The target was a STAS/SEC14 domain-containing protein from Hymenobacter, or possibly one domain of it: MLLNVNTDPKDNSTCTLLYNEDEQWLTTVWKGYVDPLEAREGAEAYLLYAVQQPCALLLNDNSGLRGPWFDSLDWLNDVWAPQARRMGLRYVAHIIQADRHDDTISSHPLQQLPFELQIFREVEEAKQWLRQCRRQTT

The starting binder was an antibody Fv: VH: EVKLLESGGGLVQPGGSQKLSCAASGFTIGDYAMSWVRQAPGKGLEWIGEIFPDDDTTNYTPSLKDKFIISRDNAKNTLYLQMSKVRSEDTALYYCARENGAPMLYWGQGTTLTVSS VL: DIVMTQAAFSNPVTLGTSASISCRSSKSLSLASKRDNLYWYLQKPGQSPQLLIYQNRILMSGVPDRFSSSGSGTDFTLRISRVEAEDVGVYYCAQNLQDPFTFGGGTKLEIK

Predicted starting complex, target first:
Amino acid sequence: MLLNVNTDPKDNSTCTLLYNEDEQWLTTVWKGYVDPLEAREGAEAYLLYAVQQPCALLLNDNSGLRGPWFDSLDWLNDVWAPQARRMGLRYVAHIIQADRHDDTISSHPLQQLPFELQIFREVEEAKQWLRQCRRQTT
Amino acid sequence: EVKLLESGGGLVQPGGSQKLSCAASGFTIGDYAMSWVRQAPGKGLEWIGEIFPDDDTTNYTPSLKDKFIISRDNAKNTLYLQMSKVRSEDTALYYCARENGAPMLYWGQGTTLTVSS
Amino acid sequence: DIVMTQAAFSNPVTLGTSASISCRSSKSLSLASKRDNLYWYLQKPGQSPQLLIYQNRILMSGVPDRFSSSGSGTDFTLRISRVEAEDVGVYYCAQNLQDPFTFGGGTKLEIK
Repeated sequence: MLLNVNTDPKDNSTCTLLYNEDEQWLTTVWKGYVDPLEAREGAEAYLLYAVQQPCALLLNDNSGLRGPWFDSLDWLNDVWAPQARRMGLRYVAHIIQADRHDDTISSHPLQQLPFELQIFREVEEAKQWLRQCRRQTT
Repeated sequence: EVKLLESGGGLVQPGGSQKLSCAASGFTIGDYAMSWVRQAPGKGLEWIGEIFPDDDTTNYTPSLKDKFIISRDNAKNTLYLQMSKVRSEDTALYYCARENGAPMLYWGQGTTLTVSS
Repeated sequence: DIVMTQAAFSNPVTLGTSASISCRSSKSLSLASKRDNLYWYLQKPGQSPQLLIYQNRILMSGVPDRFSSSGSGTDFTLRISRVEAEDVGVYYCAQNLQDPFTFGGGTKLEIK
């Protein structure tokens, strides 16, 4: 179920927010060149639209992402994460950028999150981990 | 209909302890973040802290962290605020509130704690 | 902590005229989506607080359309057109952009 698409008209980069009805998790998919402002806009859309479908599980897919995304973890740690946790978020599977070894999350490990985050290179491994987490929340 | 009803206030001596309750109806208390807010006589609102959905994780205003413990009993659909080492400045009307995505939307009527001098 | 600042009293108003209540934050509350993480509450005498305005933009269900909000970043205004006797109370601005959740000191609306 499509919940939101943020599109940058200048270069057609996107952040897509989906609810996967079969797996019962939210998915964020990032494509194209995404700068820090666009990254914040996508993360804020999660907070706005996920209320329609509260969910403990998030698959964040950066495999199609180019550009810096968030240029530091400060905003994610200090602003986004507490709000997402209040909305029920418990587990995040993060798929790193395919063309970079050191994306923002993998390069700057989050230290004090109110939820669990795990980092993956492959989408199927991320999904398997989220299925395990889902069993703990249902 | 969402309702919250606080109880357990009253007179407490300085240095004492007290436990306030907030009975919830119309929703499952474990599904939402819940807050406690207090209001000293003639003063404004002060957020004490919250308990997150699904588990016992809590978060407090830093200056109040050692004074309060927020908990809940999902079987009784009830939120609690435990206070220790109370002082005269803890005299206040205490509200519980349900957070609805972001802000506190539903509030109880409050229960008054009075710390004798 | 983000400090929210309000004057303790509004200018007294005559029933049926407009009132304005100001709020300033010590840090920008701007969201990338052109909204602000700023909330307006009313506490009527003897009652618990009531959320009036969500993210300085959206009137909550049941709130009359004579209430409106403006401002952005650090400076915010709640406006009440055609003030009625039931509007008497203390108005609080609040933020939850960063922990802890903080309120302004409250502004008491006074009727002449």

The site comprised helical residues Leu37, Arg40, Glu41, Glu44, Leu48, Asp78, Val79, Pro82, Gln83, Arg85 and Arg86, with Gly88, Arg90 and Pro114 in loops. Binder residues are marked VH or VL and numbered sequentially along each chain; unmarked residues belong to the target. All structures and changes in binding were predicted, not measured.

Round 1 combined VH A102L in CDR-H3 with VL F101H in CDR-L3. The starting Fv could not be placed reliably on the target, so neither original residue had known contacts. Interaction was predicted to be disfavoured under this variant. Its placement was also uncertain, leaving no structural explanation.

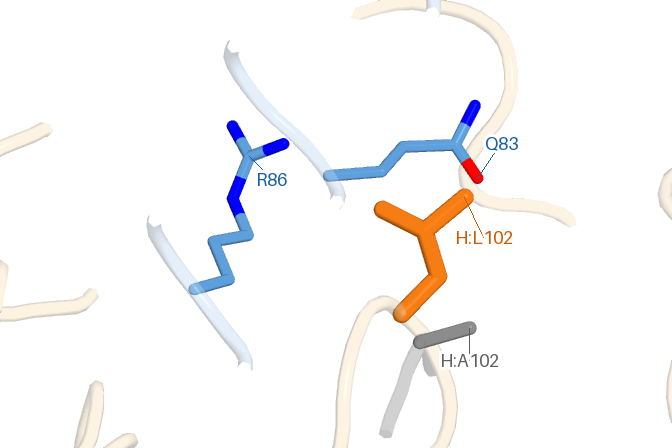
VH A102L with target Gln83 and Arg86; in all close-ups the old side chain is gray, the new one orange and the target's residues blue. Throughout, dashed lines are the polar contacts of just the one model drawn; the discussion ignores those that don't recur across predictions.

Round 2 tried VL D99N alone, removing a negative charge from CDR-L3. Predicted binding was worse than that of the parent sequence, and the pose remained unresolved.

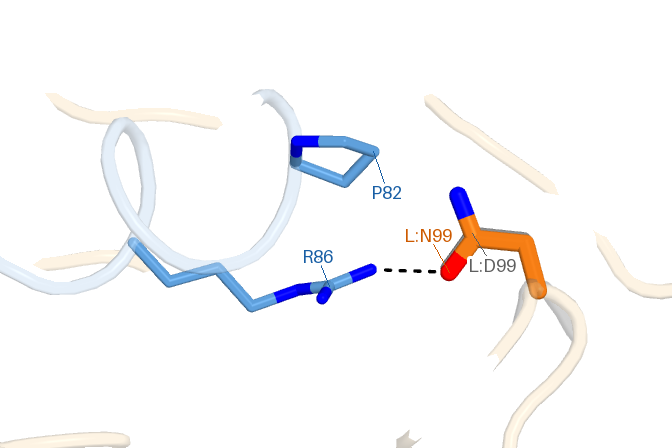
VL D99N with target Pro82 and Arg86.

Round 3 paired VH D54Y in CDR-H2 with VL L31V in CDR-L1. In silico, this looked like a downgrade. Without a dependable pose, neither the added ring nor the shortened side chain could be blamed.

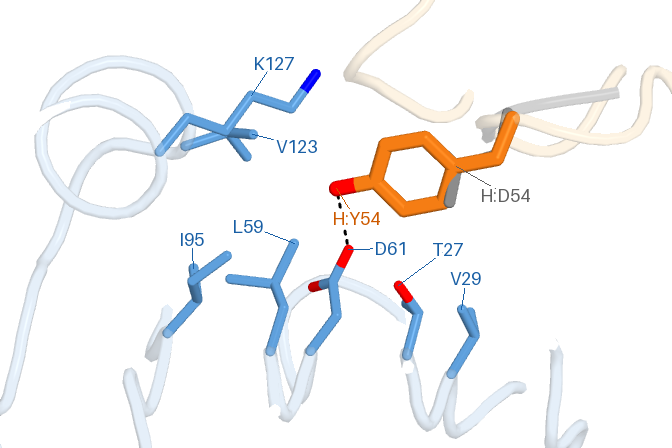
VH D54Y, with the old binder laid onto the new pose, shown with target Thr27, Val29, Leu59, Asp61, Ile95, Val123 and Lys127.

Round 4 joined VL N37D to VL D99N, effectively moving a negative charge from CDR-L3 to CDR-L1. The model disfavoured the interaction and again offered no trustworthy contacts.

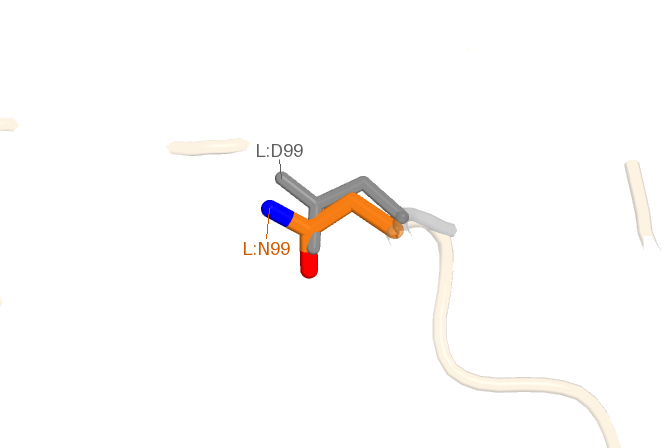
VL D99N, with the old binder laid onto the new pose and no target residue close enough to draw.

Round 5 made VL R35M, replacing a CDR-L1 charge with a hydrophobic side chain. Computed binding fell below that of the parent sequence, still the starting Fv, and the placement stayed uncertain.

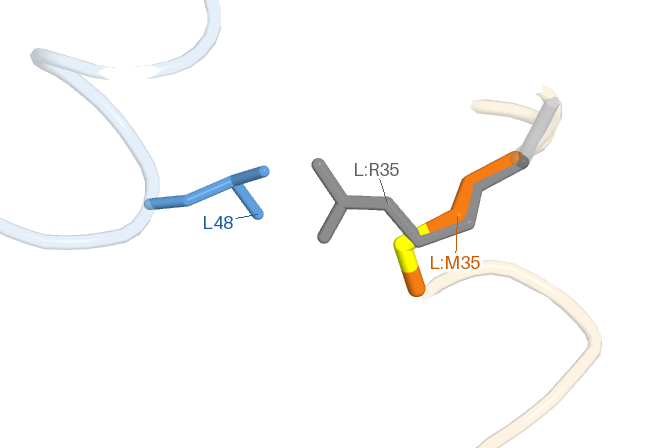
VL R35M with target Leu48.

Round 6 replaced two CDR-L3 amides through VL N96G and VL Q98M. The calculation showed an upgrade, and this became the parent sequence. A credible pose emerged, with VL Met98 resting against Val79 and VL Gly96 grazing Gln83. Methionine plausibly suited the nonpolar valine, while glycine may have let the loop settle, but their contributions were not separated.

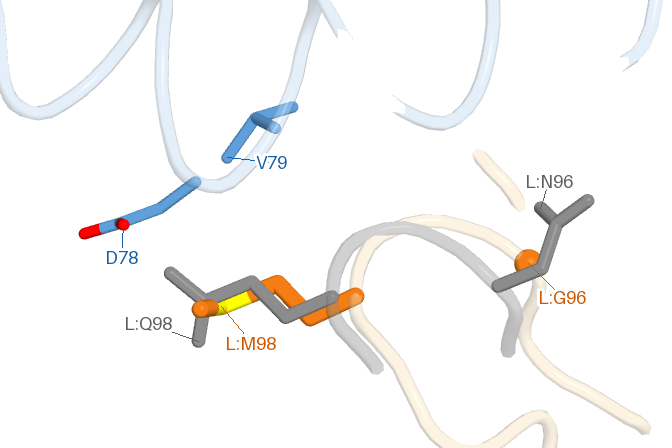
VL Q98M and VL N96G with target Asp78 and Val79.

Round 7 combined VH F52Y with VL D99N. VH Phe52 had lain against Arg85 and Arg86, and VL Asp99 had formed a salt bridge with Arg86. Interaction was predicted to be favoured, and both substitutions were carried forward.

VH Tyr52 kept the arginine contacts and reached Pro114, while VL Asn99 hydrogen-bonded to Arg86. VL Met98 gained contact with Asp78, although VH Glu50 lost its packing against Arg86 and the VL Leu97 backbone lost a hydrogen bond to Gln83. Since D99N had fared worse in the starting background, the tyrosine's longer reach was a tempting explanation, but the background had changed too, and neither substitution was isolated here.

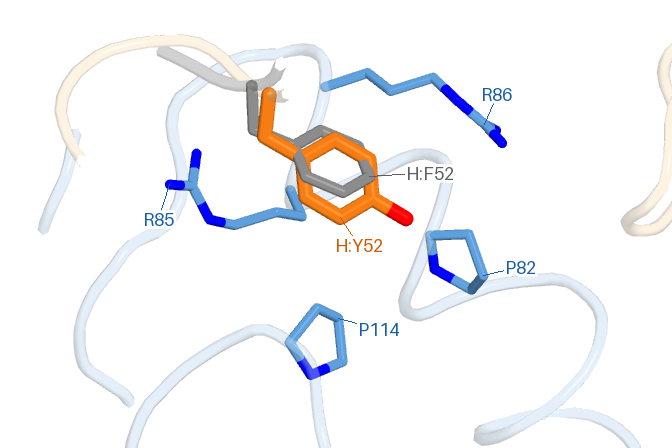
VH F52Y with target Pro82, Arg85, Arg86 and Pro114.

Round 8 introduced VH A33I in CDR-H1, where the alanine had sat against Arg86. Predicted binding was far worse than that of the parent sequence. The Fv no longer had a reliable placement, suggesting that the branched side chain crowded an arginine already surrounded by binder residues.

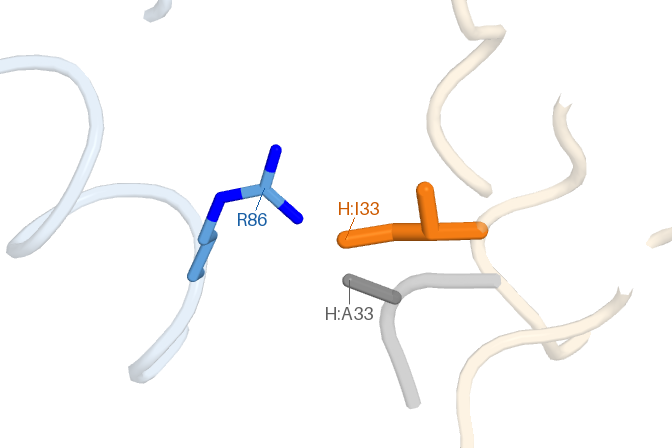
VH A33I with target Arg86.

Round 9 introduced two lysines, VH D55K and VL A32K. VH Asp55 had formed salt bridges with Arg85 and Arg90; VL Ala32 had touched Glu41 and hydrogen-bonded to Glu44 through its backbone. The pair modelled as a large downgrade, and the pose became uncertain. Charge reversal beside the arginines was a likely cause. However, VL Lys32 may also have been too bulky despite its acidic neighbours, and neither was tested alone.

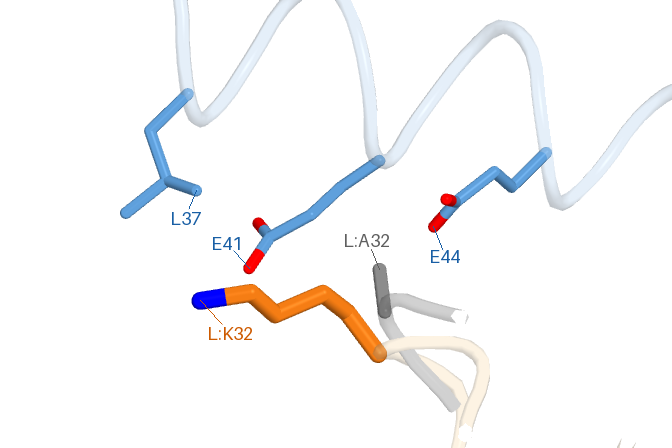
VL A32K with target Leu37, Glu41 and Glu44.

Round 10 tried VL L31N, where the leucine had leaned on Glu44. The predicted interaction was essentially unaffected, and the parent sequence was kept. Asparagine made the same contact, suggesting that this position did not depend on a hydrophobic side chain.

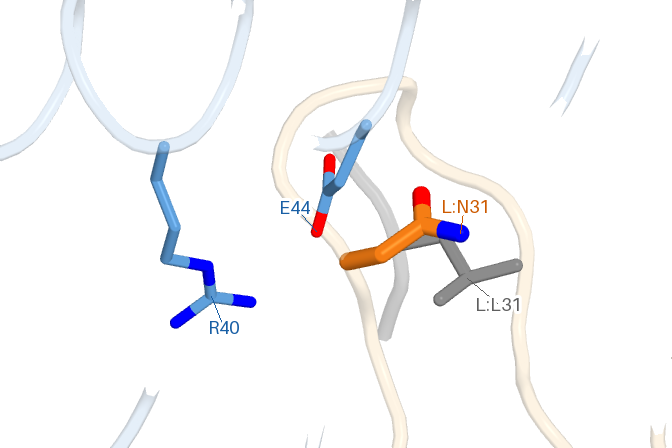
VL L31N with target Arg40 and Glu44.

Round 11 made VL N37M, at a residue that had only brushed Gln83. Computed binding was better than that of the parent sequence, and the substitution was retained. Methionine was just as marginal a contact, but nearby VL Ser33 gained backbone and side-chain hydrogen bonds to Glu44. The benefit was therefore probably indirect, through the positioning of CDR-L1.

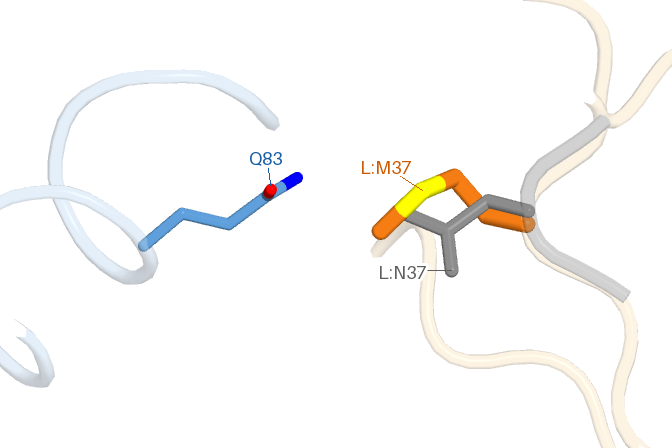
VL N37M with target Gln83.

Round 12 paired the reversion VH Y52F with VL F101H. VH Tyr52 had contacted Arg85, Arg86 and Pro114, and VL Phe101 had packed against Arg86. In silico, this was a large downgrade. VH Phe52 kept the same partners and VL His101 hydrogen-bonded to Arg86, so the contacts did not readily explain the size of the drop. Losing the hydroxyl, replacing the phenyl ring beside Arg86, or both could have mattered.

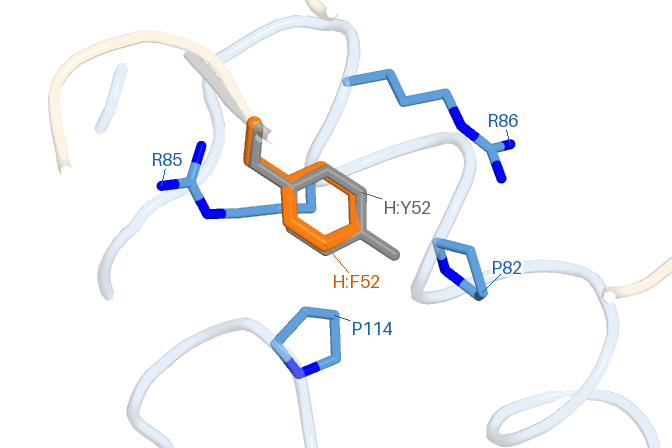
VH Y52F with target Pro82, Arg85, Arg86 and Pro114.

Round 13 revisited VL R35M, whose arginine now lay at the fringe of Glu44 and Leu48. Interaction was predicted to be disfavoured. Methionine packed against Leu48, but VL Ser33 lost its side-chain hydrogen bond to Glu44. The nonpolar contact apparently did not repay that loss and the removal of a positive charge near the glutamate.

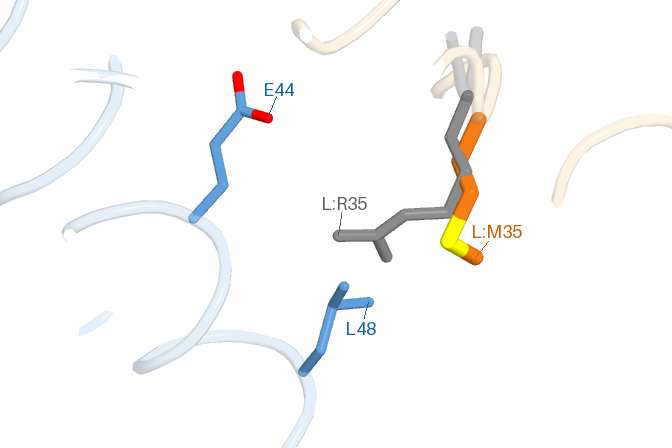
VL R35M with target Glu44 and Leu48.

Round 14 combined VL R35M with VL F101H, replacing that fringe arginine and the phenylalanine against Arg86. Predicted binding was worse than that of the parent sequence. VL Met35 again met Leu48, while VL His101 scarcely reached Arg86. R35M had already been unfavourable alone, so the histidine's share remained unclear.

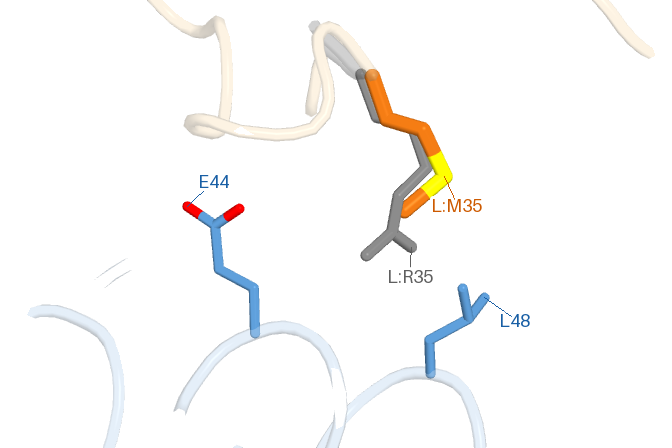
VL R35M with target Glu44 and Leu48.

The best design came from round 11 and carried VH F52Y with VL N37M, N96G, Q98M and D99N. Its predicted binding was far better than that of the starting Fv, with moderate confidence in the modelled interface: VH: EVKLLESGGGLVQPGGSQKLSCAASGFTIGDYAMSWVRQAPGKGLEWIGEIYPDDDTTNYTPSLKDKFIISRDNAKNTLYLQMSKVRSEDTALYYCARENGAPMLYWGQGTTLTVSS VL: DIVMTQAAFSNPVTLGTSASISCRSSKSLSLASKRDMLYWYLQKPGQSPQLLIYQNRILMSGVPDRFSSSGSGTDFTLRISRVEAEDVGVYYCAQGLMNPFTFGGGTKLEIK

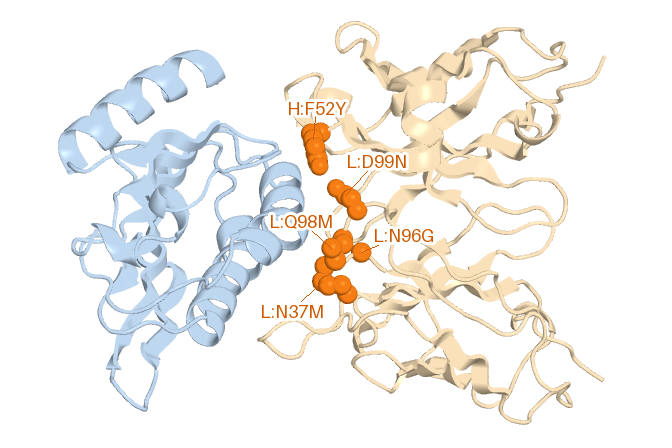
The whole final complex, with the target pale blue, the binder pale orange and side chains that differ from the start as orange spheres.

The predictions favoured a binder built around Arg86, with acidic VH Glu50 and VH Glu99 forming salt bridges, VL Asn99 supplying a hydrogen bond, aromatic VH Tyr52 and VL Phe101 alongside, and small VH Ala33 leaving room. Next to it, Arg85 was held by the VH Pro53 backbone and by acidic VH Asp55, which also paired with Arg90. Hydrophobic VL Leu97 and VL Met98 covered Val79 and Asp78, respectively, beside VL Gly96. On the acidic helix, the favoured design set small VL Ala32 and VL Ser33 against Glu44, apparently helped by VL Met37, while VL position 31 accepted leucine or asparagine.

The predictions argued against added bulk at VH position 33 and methionine in place of VL Arg35. They also cautioned against lysine at VH 55 or VL 32, and histidine at VL 101, although these were only tested in combinations.